Client: The target is the bacterial biotin carboxyl carrier protein of acetyl-CoA carboxylase.

Target sequence: MEINVIKKIIALLEESNLKKIHLRDGDFEISLEKDHLEHKEEHVRRSPPRPKEKEHERHLVEDEKDCIISPMVGTFYVSSAPDQPPFVKVGDTVNENTVVCVIEAMKVMNEIKAGKKGVIKEVLLENAQAVEFETKLFVIE

Starting minibinder: SSLWARRLIRRLQDEMIRRVDEYRASEKMRKEIVELYMTGAAIIARMPSEKEALEALRMFLRIADEMLAEDQ

Co-folded model of the target and the binder:
């Protein structure tokens, strides 16, 4: 395993919401444990994580404003349960931590956060619609 | 993301689904594996080459195996 790959994985694991990681690869053993209680201030905002040059499909983004996209394959739901109101609707202001939908994957319901600030301009999918990695969920401004 | 990154990210999710089912993981562990998957997908999408992305894929699957085994 190349050292550059290991360094990238370690750095991104430190940025993740995972509480505890134990990795063993041959003679390498890495154990990381994070305090989930709001100590991870700084690096999230330095904004290198969006190097647009790594993908050439940004023309889809150019046709629309920013979109909130699906991080996984699964089933999109607008609310926590069938009898509950949607998490968000057109016109709502959201921040990075606002839950905007649920995607069911791995037999669990996964709350999806907006990940950015803005106003919901459009809901692009219908309740119970199948989604894939990077499927556009919402238009946000 | 590139075509090879999308293939690897889909493979990562398929392999993690298979593992959580085989280990009969609890709901709590499944949620932790979903978090691991999302981290892995973001990393794979940012890798400069398919070779490095494949190495990342293997590492995340090993992490998943260790997490699932420890939960036993």

Consultant: All structures here are modelled, and the effects on binding are predictions that no experiment has tested.

Client: The first round gives the binder lysine in place of Glu27, which grazes target Val108 from helix 2, and aspartate in place of Glu70, in helix 3 with no stable contact. Is it expected to keep, gain or lose binding?

Consultant: It is expected to keep it, so the starting design remains the baseline. The binder shifts, resting Lys27 against target Val108 and bringing Asp70 just within reach of target Lys8. Contacts gained and lost elsewhere may cancel out.

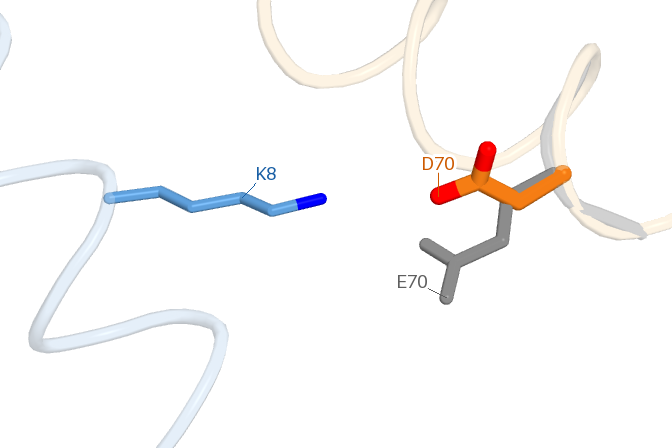
Aspartate in place of Glu70 near target Lys8, with the old side chain gray, the new one orange and the target blue. Dashes in these pictures mark polar contacts in a single prediction; the discussion ignores those that don't recur across predictions.

Client: Next come leucine in place of Met59 and lysine in place of Arg62, helix 3 residues with no lasting target contact. True or false: the pair would favor binding.

Consultant: False; predicted binding is unaffected and the baseline stays. Neither replacement engages the target, and each preserves its position's chemical character.

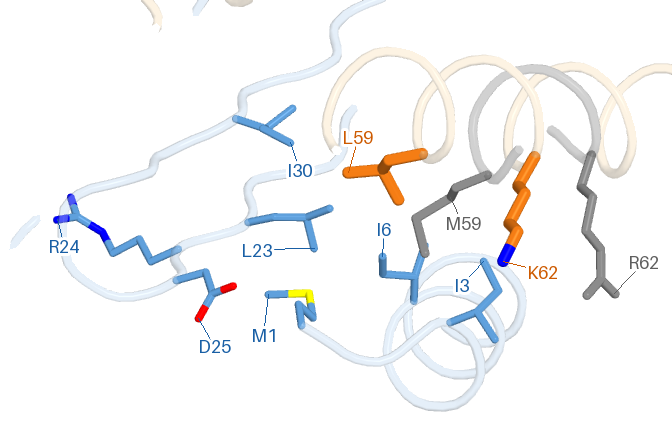
Leucine in place of Met59 and lysine in place of Arg62, with target residues including Ile6, Leu23 and Asp25.

Client: Binder Met16, in helix 1, lies against target Met106. Is leucine in place of Met16 likely to be harmful?

Consultant: No, it is predicted to be neutral, and is not carried forward. Leu16 still meets target Met106 in a shifted pose, suggesting that a similarly sized hydrophobic side chain does the same job.

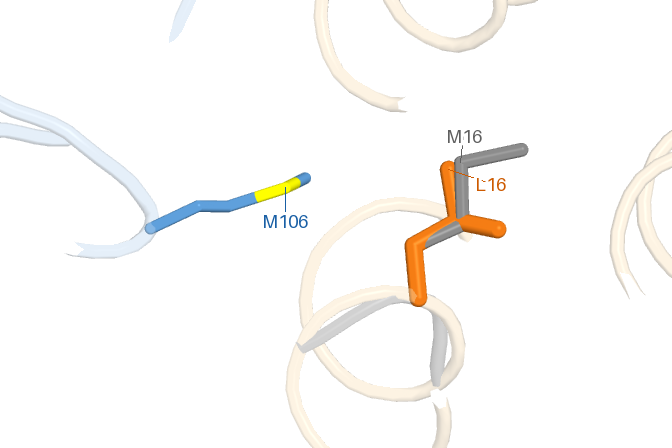
Leucine in place of Met16, beside target Met106.

Client: Binder Lys31 leans on target Val108, while binder Met59 has no regular partner. With glutamate in place of Lys31 and phenylalanine in place of Met59, does the binder attach better?

Consultant: No, about as before in the predictions, so the baseline holds. Glu31 keeps the Val108 contact, which may depend more on side-chain carbons than on charge. Phe59 reaches target Ile6, Ile9 and Leu23 as the pose moves, but this extra hydrophobic contact brings no evident net benefit.

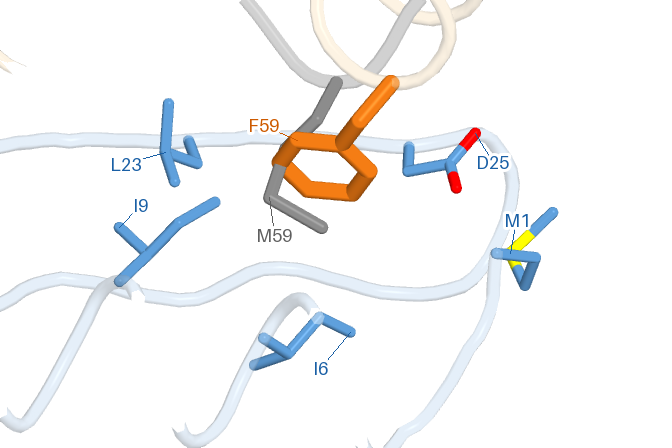
Phenylalanine in place of Met59, with target residues including Ile6, Ile9 and Leu23.

Client: In helix 2, Tyr37 hydrogen-bonds to the backbone of target Pro71 and touches target Met72 and Met106, while Arg46 makes no stable contact. Do leucine in place of Tyr37 and alanine in place of Arg46 strengthen, weaken or preserve binding?

Consultant: They strengthen it, by this prediction, and become part of the baseline. Of the tyrosine's contacts, Leu37 retains only Met106. A smaller side chain may let the binder settle differently, as the pose does shift, but the contacts do not explain the gain and neither mutation can be credited alone.

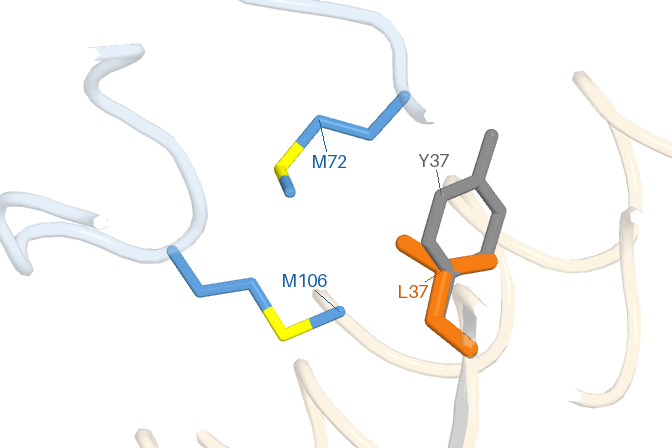
Leucine in place of Tyr37, with target Met72 and Met106.

Client: Now take valine in place of Met16, which contacts target Met106, and isoleucine in place of Arg30. That helix 2 arginine hydrogen-bonds to the Met106 backbone, touches target Val108 and sits near the like charge of target Lys107. Is binding kept, gained or lost?

Consultant: A large loss is predicted, so both are dropped. In a shifted pose, Val16 still touches target Met106 and Ile30 touches target Val108, but the backbone hydrogen bond is gone. Losing it is a plausible cause, although valine, shorter and less suited to helices, may share the blame.

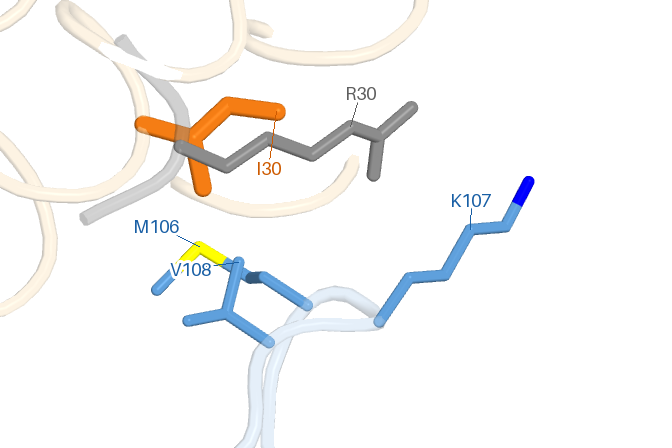
Isoleucine in place of Arg30, with target Met106, Lys107 and Val108.

Client: Binder Glu52, in helix 3, has no persistent target contact. True or false: aspartate in place of Glu52 would favor binding.

Consultant: False; computed binding is about the same, and the baseline stands. Asp52 keeps the charge and likewise finds no partner on the target.

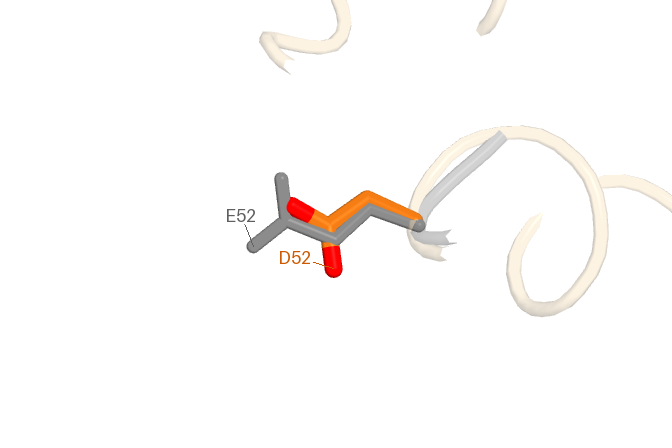
Aspartate in place of Glu52, with no target residue close enough to show.

Client: Is valine in place of Ala46, which does not engage the target, likely to be harmful?

Consultant: No, it is expected to be neutral, and alanine stays. Val46 makes no lasting contact either. A salt bridge appears between binder Asp21 and target Lys107, without apparent benefit.

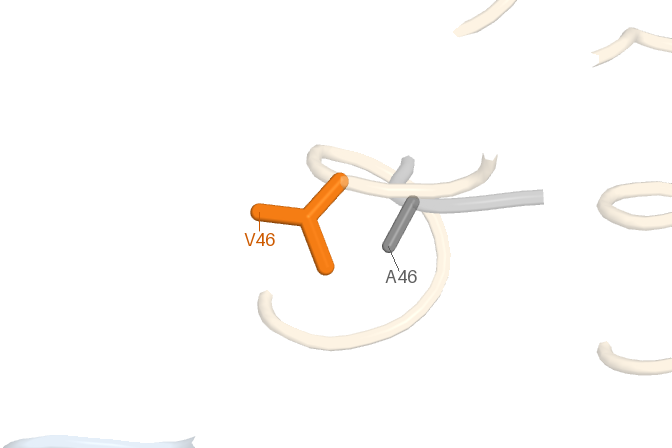
Valine in place of Ala46, with no target residue nearby to draw.

Client: Binder Gln13, in helix 1, rests on target Val73 and hydrogen-bonds to its backbone; binder Ala41, in helix 2, meets target Phe133. With isoleucine in place of Gln13 and asparagine in place of Ala41, does the binder attach better?

Consultant: No, it is predicted to attach far less well, and the baseline is unchanged. No reliable bound arrangement emerges, so the new contacts are unknown, and this round cannot separate the mutations.

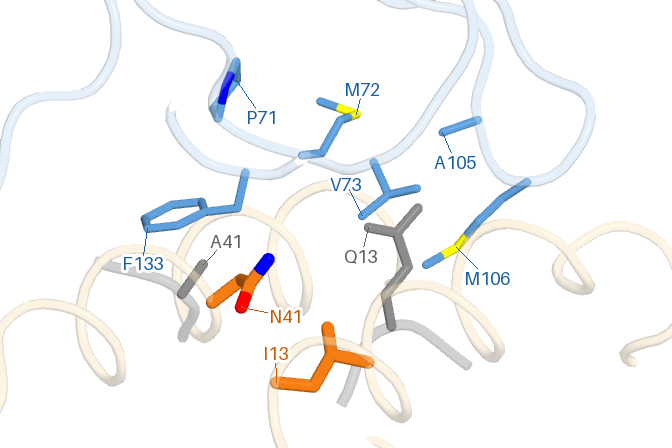
Isoleucine in place of Gln13 and asparagine in place of Ala41, overlaid on the earlier pose near target Val73, Met106 and Phe133.

Client: What is your best estimate for isoleucine in place of Gln13 alone, at that same contact with target Val73?

Consultant: It greatly weakens predicted binding and is discarded. Again the binder cannot be placed with confidence. Isoleucine is thus enough to cause a large loss, leaving the asparagine's effect unknown. A branched, nonpolar side chain may suit this spot beside the target backbone poorly.

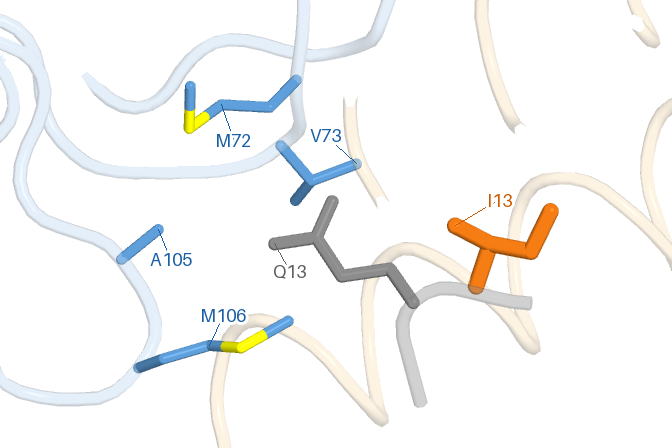
Isoleucine in place of Gln13, overlaid on the earlier pose with target Met72, Val73, Ala105 and Met106.

Client: In the baseline, Asp21 of helix 1 only brushes target Lys107. Should serine in place of Asp21 keep, gain or lose binding?

Consultant: It is expected to keep it, and is not adopted. Ser21 has no steady partner, and binder Leu37 loses touch with target Met106. The negative charge here seems to contribute little.

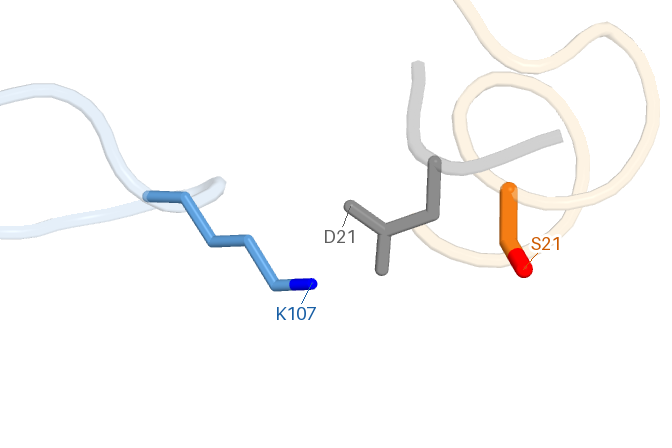
Serine in place of Asp21, with target Lys107.

Client: True or false: glutamate in place of Gln13, the residue bonded to the backbone of target Val73, would favor binding.

Consultant: False; it is predicted to disfavor binding, so glutamine stays. Glu13 still lies against Val73, but without the hydrogen bond. Glutamate has glutamine's shape yet lacks its donor group, and its charge is probably costly to shield from water here.

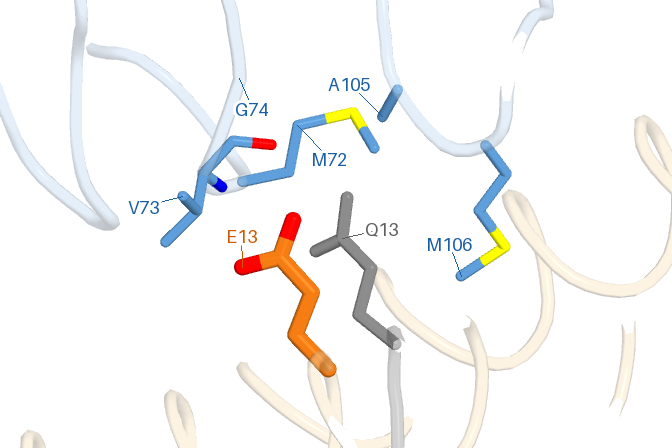
Glutamate in place of Gln13, with target residues including Val73, Gly74 and Met106.

Client: Binder Arg6, in helix 1, has no stable target contact in this baseline. Is tyrosine in place of Arg6 likely to be harmful?

Consultant: Yes, harm is predicted, and arginine is retained. Tyr6 hydrogen-bonds to target Glu132 and presses against target Phe133, so the contacts do not explain the loss. Possibly a positive charge helps near this acidic loop.

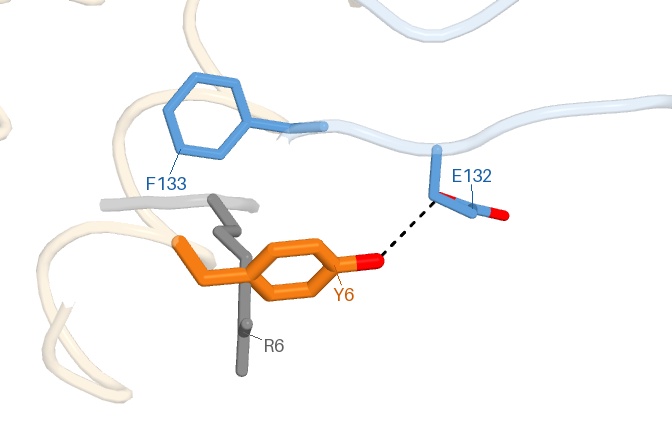
Tyrosine in place of Arg6, with target Glu132 and Phe133.

Client: Back at the residue that touches and hydrogen-bonds to target Val73, does the binder attach better with histidine in place of Gln13?

Consultant: Yes, it is predicted to attach better, making this the baseline. His13 sits against Val73 without the hydrogen bond, the pose shifts, and binder Arg30 comes off target Val108. That bond therefore looks dispensable. Being polar yet mostly uncharged may be what separates histidine and glutamine from isoleucine and glutamate.

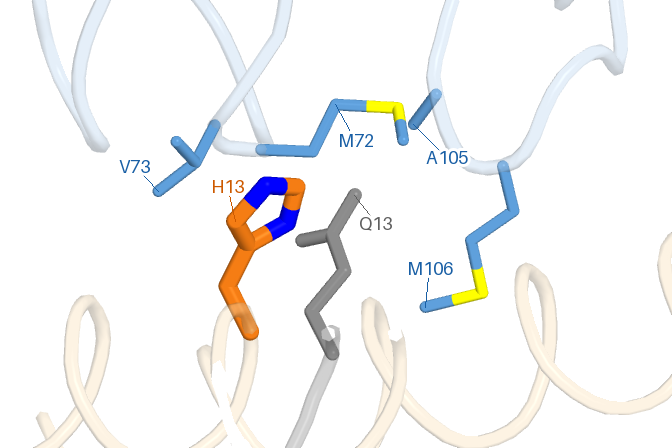
Histidine in place of Gln13, with target Met72, Val73, Ala105 and Met106.

Client: Binder Met38, in helix 2, nestles against target Pro71 and Met72; binder Glu55, in helix 3, has no regular contact. Do asparagine in place of Met38 and lysine in place of Glu55 strengthen, weaken or preserve binding?

Consultant: They weaken it, by this prediction, and neither is kept. Asn38 hardly reaches those two target residues, Lys55 finds no partner, and binder Val34 leaves target Met72 as the pose changes. Lost hydrophobic packing is the likelier cause, though the charge reversal is not tested separately.

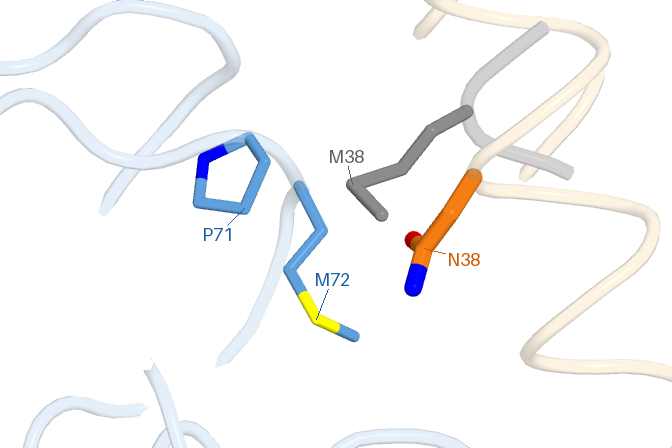
Asparagine in place of Met38, with target Pro71 and Met72.

Client: Binder Ile17 contacts target Met106 from helix 1. Is glutamate in place of Ile17 expected to keep, gain or lose binding?

Consultant: It is expected to gain binding, and joins the baseline. Glu17 also lies against Met106, with no new bond to account for the improvement. Perhaps its carbons preserve the packing while its charged tip faces water or complements target Lys107 at a distance.

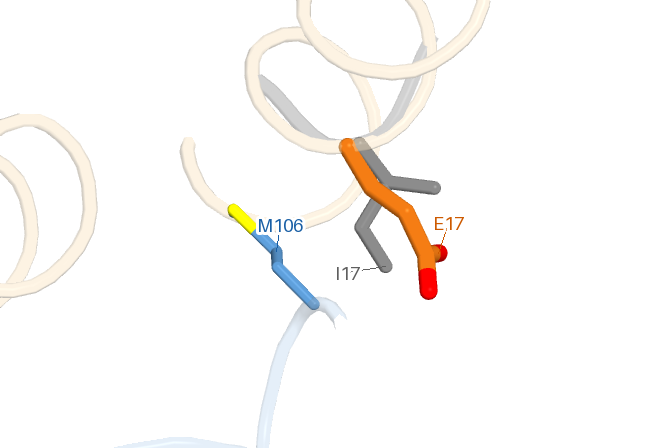
Glutamate in place of Ile17, beside target Met106.

Client: Binder Ala45, in helix 2, touches target Phe133, and binder Phe60, in helix 3, currently has no firm contact. True or false: tryptophan in place of Ala45 with tyrosine in place of Phe60 would favor binding.

Consultant: False; modelled binding worsens, so the baseline holds. Trp45 contacts target Phe133 and Glu134, and Tyr60 skims target Leu23. But the binder moves, losing Ser1's hydrogen bonds to target Glu134 and Arg10's packing against target Glu132. The bulky tryptophan may be prying it off this loop, although the tyrosine could contribute.

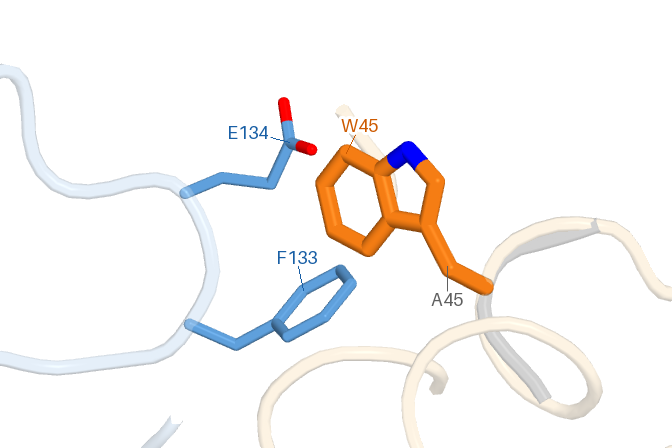
Tryptophan in place of Ala45, with target Phe133 and Glu134.

Client: Consider serine in place of Glu35, which lacks a steady contact, and valine in place of Ala41, which meets target Phe133. Is this helix 2 pair likely to be harmful?

Consultant: No, the prediction is neutral, and the baseline stays. Val41 keeps the Phe133 contact, so a little extra bulk seems tolerable. The shifted binder picks up target Met1, Leu18 and Leu23 while its Val34 loses target Met72.

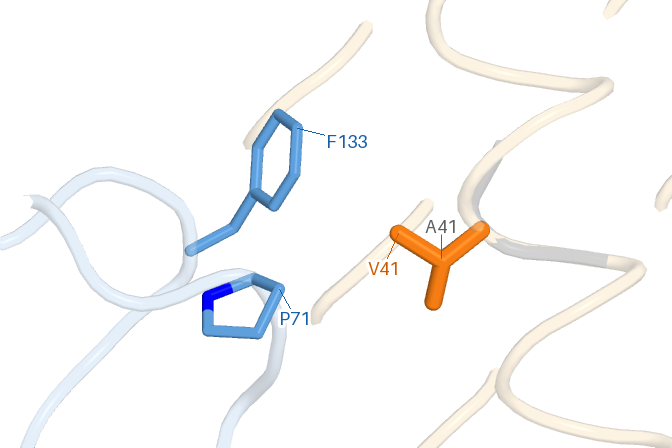
Valine in place of Ala41, with target Pro71 and Phe133.

Client: In helix 1, Arg10 lies against target Val73 and Glu132, forming a salt bridge with the latter, and binder Val20 just reaches target Met106. With lysine in place of Arg10 and glutamate in place of Val20, does the binder attach better?

Consultant: No, it is predicted to attach less well, and neither is carried forward. In an altered pose, Glu20 rests on target Met106, while Lys10 keeps only target Val73. The missing salt bridge suggests that lysine cannot match arginine's reach and broad charged tip, but Glu20 may also matter.

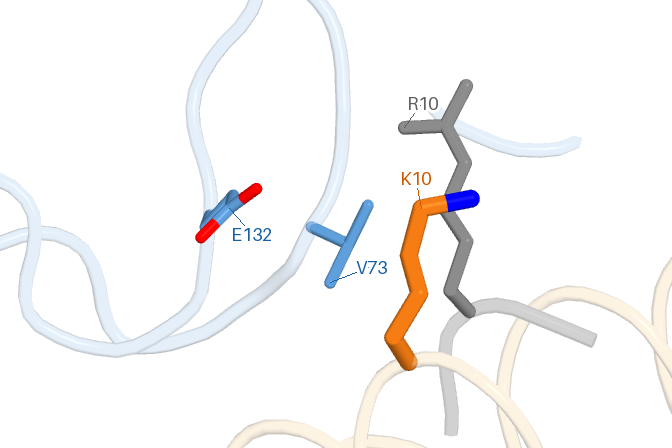
Lysine in place of Arg10, with target Val73 and Glu132.

Client: Which design ranks best overall?

Consultant: The one with histidine in place of Gln13, glutamate in place of Ile17, leucine in place of Tyr37 and alanine in place of Arg46. Its predicted binding is far better than the start's, and its interface is modelled with confidence.

Final sequence: SSLWARRLIRRLHDEMERRVDEYRASEKMRKEIVELLMTGAAIIAAMPSEKEALEALRMFLRIADEMLAEDQ

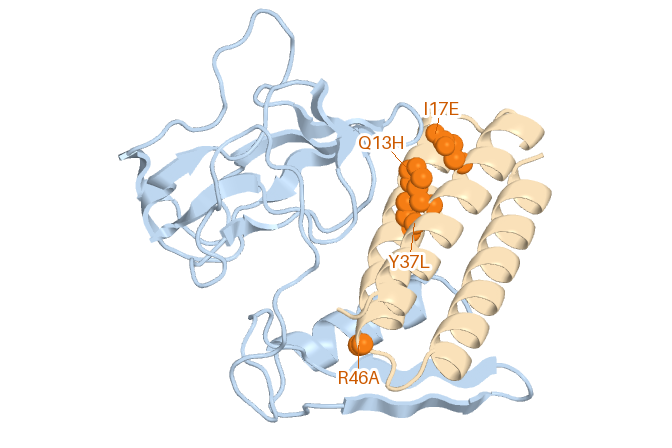
The whole final complex, with the target pale blue, the binder pale orange and side chains that differ from the start as orange spheres.

Client: What does this target want from a binder?

Consultant: The predictions favor two helices covering the target's loops around Val73, Met106 and Phe133. Helix 2 supplies hydrophobic packing: Ile33 and Val34 on target Met106, Val34 and Met38 on target Met72, and Met38 on target Pro71. Small side chains at binder positions 41 and 45 join binder Ile9 against target Phe133, and either lysine or glutamate at position 31 can rest on target Val108.

Among the binder's polar residues, they favor histidine at 13 against target Val73 and glutamate at 17 against target Met106. They also support keeping Arg10 for target Glu132, Arg30 for the target Met106 backbone and Ser1 for target Glu134, though that evidence comes from paired mutations.

They disfavor isoleucine or glutamate at binder position 13 and tyrosine at 6, and, less certainly, a short polar residue at 38 or a bulky one at 45. Conservative changes away from the interface offer little, and added contacts alone do not ensure better predicted binding.